The target is the 5'-3' exonuclease domain of flap endonuclease Xni.

Target sequence: ERHQLLDYIALCGDSGNKIPGIPGIGPKSASELLRTYRSLANLYHSLGTLGSRQANKLREGRDMARLSYKLAKLQTELPLHLKLSDLRVN

Starting antibody Fv, with heavy (HC) and light (LC) chains each numbered sequentially: VH: QVQLVQSGAEVKKPGASVKVSCKASGYTFTDYYINWMRQAPGQGLEWMGWIDAKDGSTTYADKFQGRVTFTLDTSISTAYMELSRLRSDDTAVYYCARPESPAFNITFHYWGQGTLVTVSS VL: DVVMTQSPLSLPVTLGQPASISCRSSQSVLAEFDEYFLHWYLQKPGQSPQLLIYLLSNRASGVPDRFSGSGSGTDFTLKISRVEAEDVGVYYCMQSLYLPRTFGQGTKLEIK

All structures and binding outcomes here are computed predictions, not measurements.

## Variant 1

Versus the baseline, initially the starting design, LC E32→Q with LC F37→Y is predicted to bind far worse. In the baseline's CDR-L1, E32 forms salt bridges with target R62 and R66, while F37 rests against target A41 and H45. The variant cannot be placed reliably on the target. Either losing the charge or adding a hydroxyl to a packed ring could be responsible.

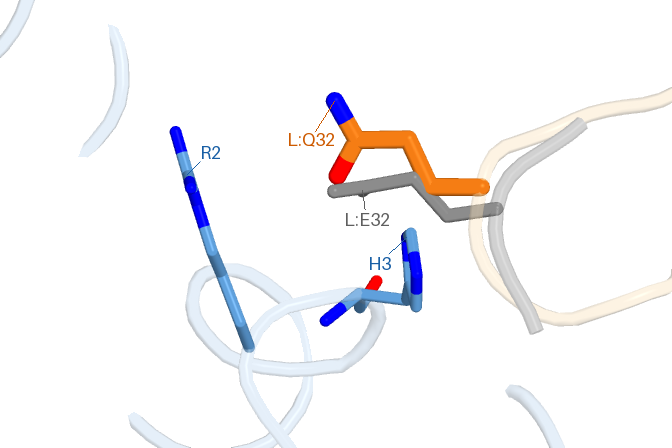
LC E32→Q near target R2 and H3, with the old binder laid onto the new pose (old side chain gray, new orange, target blue). Dashes in these pictures mark polar contacts in a single prediction; the text counts only contacts that most of the models share.

## Variant 2

Here the binder carries HC F104→M and LC E35→T, and is predicted to outperform the baseline. In CDR-H3, phenylalanine lies against target R38 and N42, whereas flexible methionine meets Y37 and R38. HC I106 and LC F37 pick up target N42.

In CDR-L1, threonine keeps the contact with target A41 and removes a negative charge close to target D7. Relief of that repulsion plausibly helps, although the two mutations cannot be credited separately. Both enter the baseline.

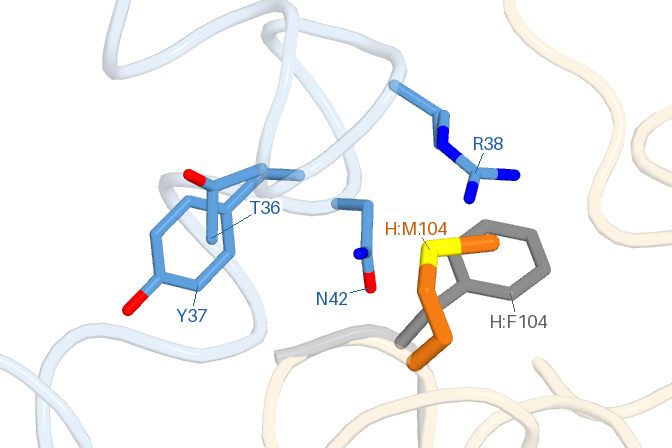
HC F104→M with target T36, Y37, R38 and N42.

## Variant 3

Were the binder to take on HC A103→G, the predicted result would be weaker binding. This CDR-H3 alanine nestles against target T36 and Y37. Glycine keeps the backbone hydrogen bond to target N42 and adds one to S46, but loses the packing, and LC Y54 lets go of target R38. New hydrogen bonds, here and elsewhere, apparently do not repay the lost contacts and a more flexible loop.

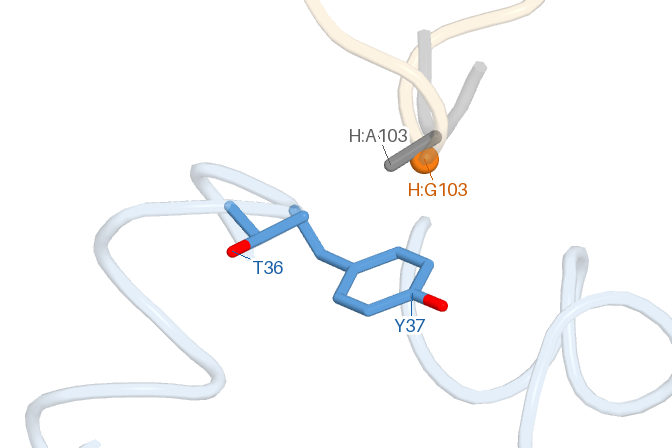
HC A103→G with target T36 and Y37.

## Variant 4

The mutation LC Y54→E is classed by prediction as strongly affinity-reducing. This framework tyrosine both lies against target R38 and hydrogen-bonds to it. Glutamate could in principle pair with arginine, yet no dependable binding arrangement emerges. The ring's broad surface seems to supply something that opposite charge cannot.

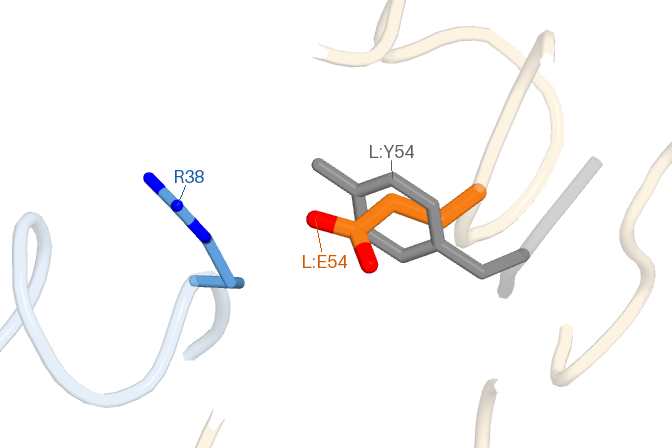
LC Y54→E with target R38.

## Variant 5

Carrying LC E32→D and LC F33→Y, the binder is expected to bind far worse than the baseline. LC F33 sits among target L40, A41, Y44, A65, R66 and Y69, with its backbone hydrogen-bonded to target H3 and Y69. The variant's placement is uncertain. A hydroxyl may fit poorly in this largely nonpolar pocket, or the shorter aspartate may strain the neighbouring salt bridges.

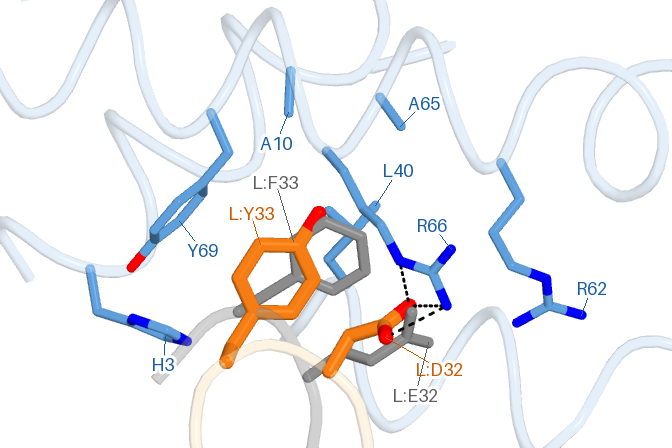
LC E32→D and LC F33→Y with target residues including L40, R62, R66 and Y69.

## Variant 6

Versus the baseline, HC N105→D binds slightly better in the prediction. The CDR-H3 asparagine has no stable target contact, while aspartate grazes target H45 and S46. HC I106 also gains target H45, though LC F37 loses target N42. A weak polar attraction or a small settling of the loop could explain the gain. The mutation is carried forward.

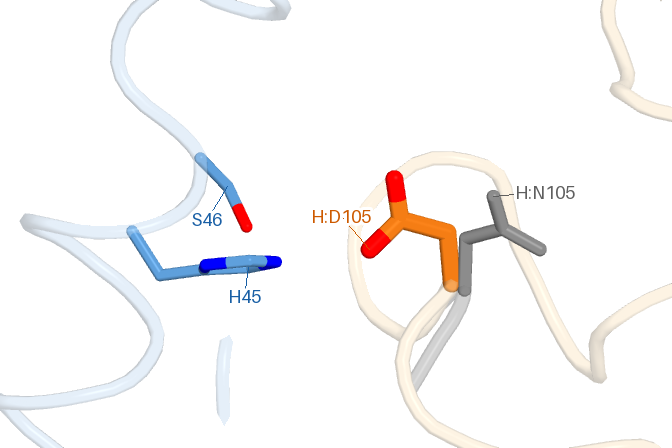
HC N105→D with target H45 and S46.

## Variant 7

This binder carries HC M104→F and LC T35→Q, and is modelled as slightly underperforming the baseline. The restored phenylalanine keeps target R38 but loses Y37. Glutamine trades threonine's hydrogen bond to target H3 for packing against H3 and S39. Nearby, HC I106 and LC F37 lose target H45. Either larger side chain may be nudging its neighbours out of place.

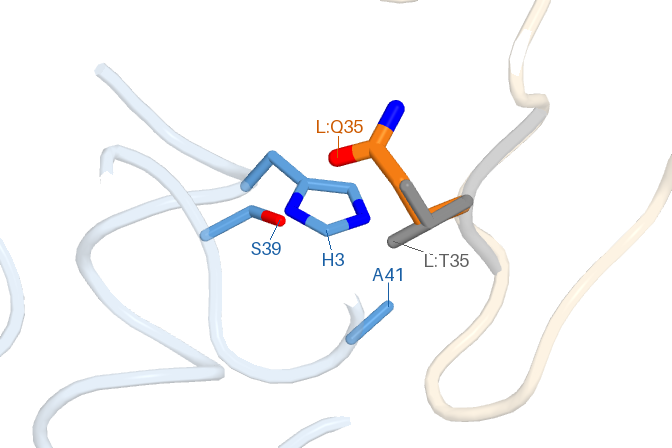
LC T35→Q with target H3, S39 and A41.

## Variant 8

Were the binder to adopt HC P102→H, predicted binding would stay about the same. The CDR-H3 proline only brushes target T49. Histidine makes fuller contact there, but LC F33 and LC T35 lose their hydrogen bonds to target H3. These effects may cancel, and the baseline keeps proline.

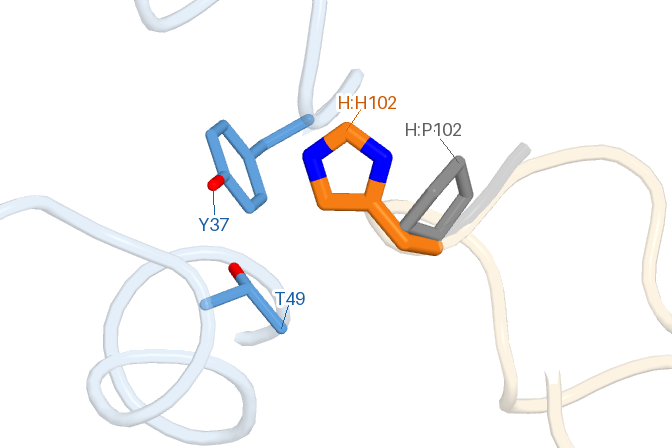
HC P102→H with target Y37 and T49.

## Variant 9

For LC D34→L with LC L55→T, the computed verdict is a large loss of affinity. In CDR-L1, D34 hydrogen-bonds to target Y69 and forms a salt bridge with target K73. Leucine touches both but can make neither polar interaction, and the hydrogen bonds to target H3 also disappear. In CDR-L2, position 55 gives up only a glancing contact with target S39, so the lost aspartate is the likelier cause.

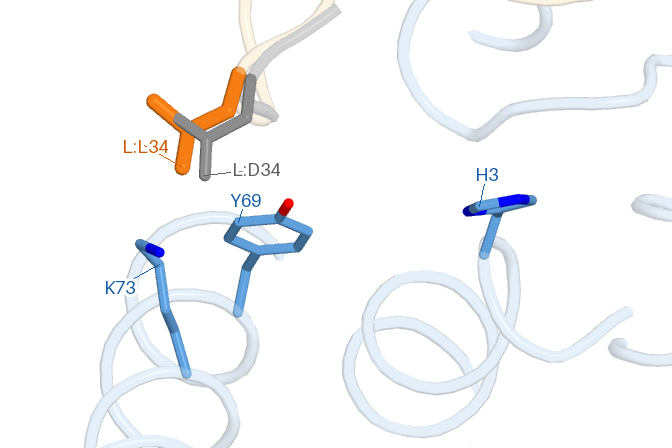
LC D34→L with target H3, Y69 and K73.

## Variant 10

Carrying LC Y98→Q, the binder is predicted to bind much like the baseline. Neither side chain at this CDR-L3 position engages the target steadily, which probably explains the tolerance. LC F37 regains target N42 without evident benefit, and tyrosine stays.

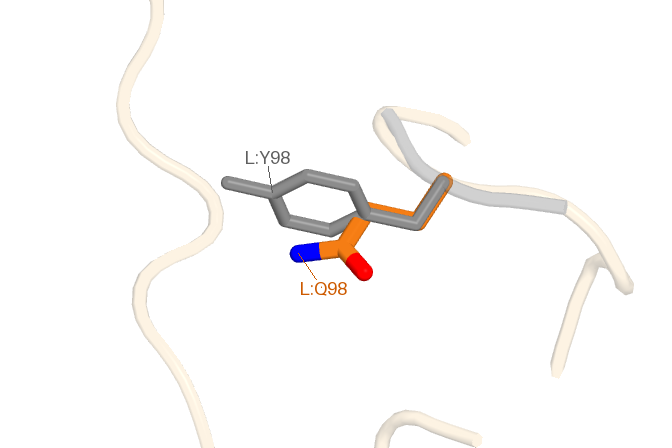
LC Y98→Q, with no target residue close enough to draw.

## Variant 11

Versus the baseline, HC P102→Y is expected to bind about equally well. Like histidine, tyrosine leans on target T49, while LC T35 loses its hydrogen bond to target H3. Two different rings now suggest that covering target T49 brings little net gain. Proline is retained.

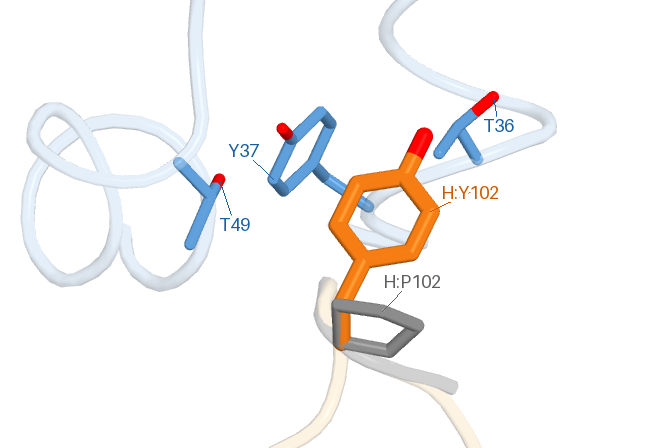
HC P102→Y with target T36, Y37 and T49.

## Variant 12

Here the binder carries LC F33→I and LC Y54→E, and falls far below the baseline in predicted binding. It loses both the ring in the pocket around target Y44 and Y69 and the ring against target R38, and no convincing complex results. Since LC Y54→E is very damaging alone, this variant cannot tell us how well isoleucine fits.

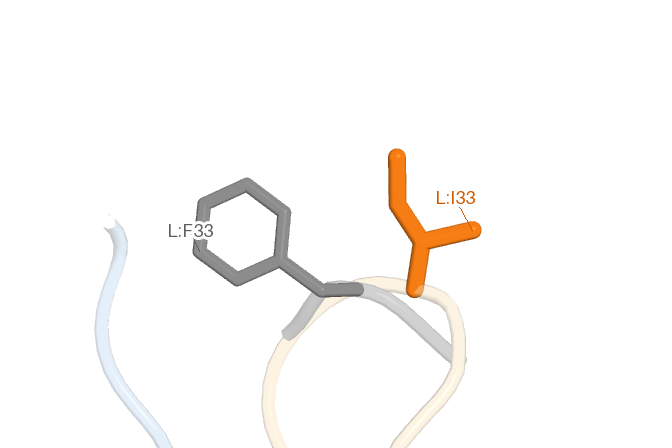
LC F33→I, with the old binder laid onto the new pose and no target residue near enough to draw.

## Variant 13

Were the binder to take on HC A103→E and LC E32→D, a slight loss of binding would be expected. Glutamate preserves alanine's contacts with target T36, Y37 and N42, and aspartate still pairs with target R62 and R66. The cost may be indirect: LC Y54 loses its packing against target R38, and LC T35 its bond to target H3.

Because the shorter acid is largely tolerated here, LC F33→Y becomes the stronger suspect in variant 5.

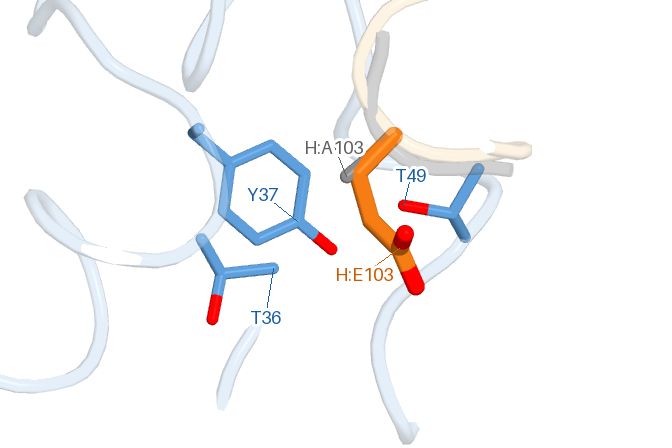
HC A103→E with target T36, Y37 and T49.

## Variant 14

The mutation LC T35→L is computed to be strongly affinity-reducing. Threonine touches target A41 and hydrogen-bonds to target H3. With leucine, the binder finds no well-defined position. A larger, wholly nonpolar side chain cannot make that bond and may crowd CDR-L1 away from the target.

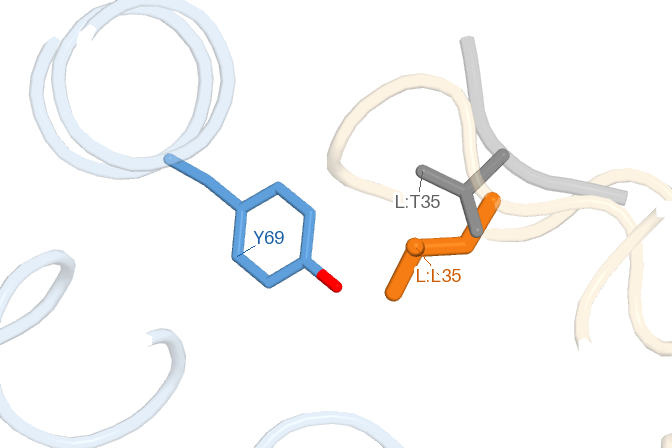
LC T35→L near target Y69, with the old binder laid onto the new pose.

## Variant 15

Carrying HC Y33→K and HC H109→A, the binder is predicted to bind slightly better than the baseline. These positions, in CDR-H1 and CDR-H3 respectively, have no lasting target contact before or after, and HC I106 loses target H45. The contacts do not explain the gain. Both mutations join the baseline.

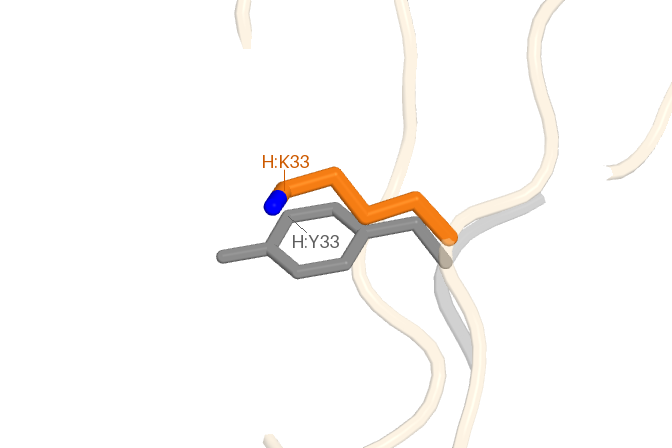
HC Y33→K, with no target residue close enough to draw.

## Variant 16

Versus the updated baseline, LC Y98→Q again binds about equally well in the prediction. Neither residue holds the target, and although HC I106 recovers target H45, that contact seems to matter little. The mutation is not kept.

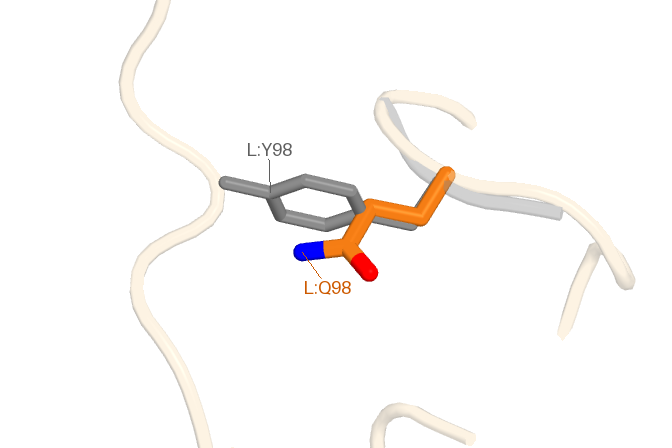
LC Y98→Q, with no target residue within drawing range.

## Variant 17

This binder carries HC G56→A and LC R101→E, and is predicted to underperform the baseline. Neither position, in CDR-H2 and CDR-L3 respectively, contacts the target consistently in either form. Yet HC I106 loses target N42, and LC F33 loses target A41. Restricting a glycine or reversing a charge may shift the binding loops indirectly.

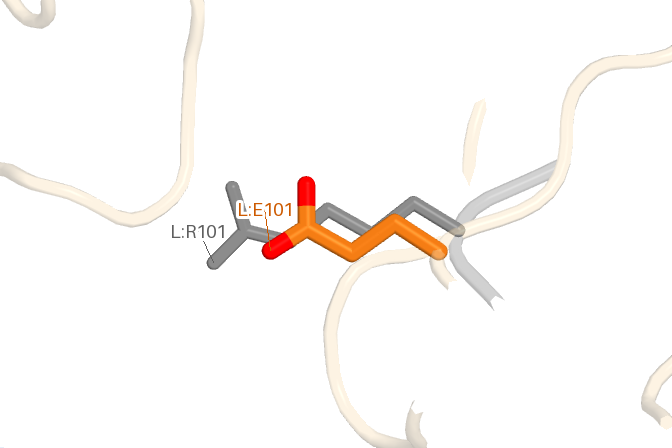
LC R101→E, with no target residue near enough to draw.

## Variant 18

For LC T35→H, the predicted verdict is a large drop in affinity. In this baseline, threonine simply rests on target A41. Histidine adds hydrogen bonds to target H3 and D7 and packing against H3 and S39, but LC F33 loses target A41. As with glutamine and leucine, extra bulk may disturb how the loop sits, however attractive the new contacts look.

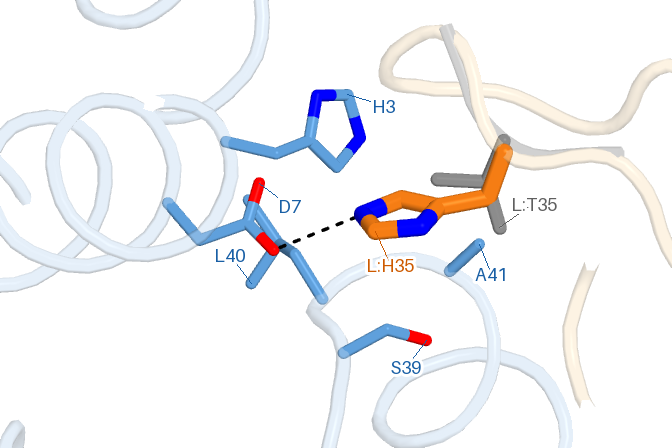
LC T35→H with target H3, D7, S39, L40 and A41.

## What the target asks of a binder

The best design comes from variant 15 and is predicted to bind far better than the start. It combines HC Y33→K, F104→M, N105→D and H109→A with LC E35→T.

Final sequence: VH: QVQLVQSGAEVKKPGASVKVSCKASGYTFTDYKINWMRQAPGQGLEWMGWIDAKDGSTTYADKFQGRVTFTLDTSISTAYMELSRLRSDDTAVYYCARPESPAMDITFAYWGQGTLVTVSS VL: DVVMTQSPLSLPVTLGQPASISCRSSQSVLAEFDTYFLHWYLQKPGQSPQLLIYLLSNRASGVPDRFSGSGSGTDFTLKISRVEAEDVGVYYCMQSLYLPRTFGQGTKLEIK

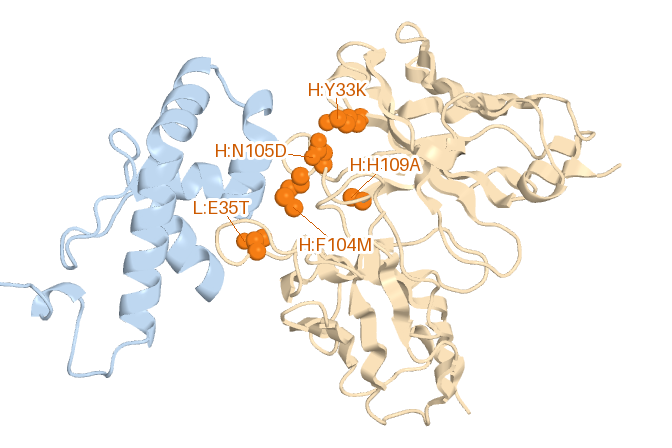
The final complex, with the target pale blue, the binder pale orange and side chains that differ from the start as orange spheres.

The predictions favor a CDR-L1 with phenylalanine at LC 33, filling the pocket around target L40, Y44, A65 and Y69. Acids flank it: LC E32 pairs with target R62 and R66, and LC D34 with target K73. Small, neutral threonine does best at LC 35, while LC F37 covers target A41 and H45.

A second patch centres on target R38, held by the charge of HC E100, the flexible side chain of HC M104, and the ring and hydroxyl of LC Y54. Beside it, HC A103 supplies compact packing against target T36 and Y37, HC I106 meets target N42, and aspartate is mildly preferred at HC 105. HC 102 and LC 98 tolerate the replacements tried.

The predictions argue against bulk at LC 35, glutamate at LC 54 and glycine at HC 103. Less directly, through paired mutations, they also disfavor altering LC F33 or removing the charges on either side of it.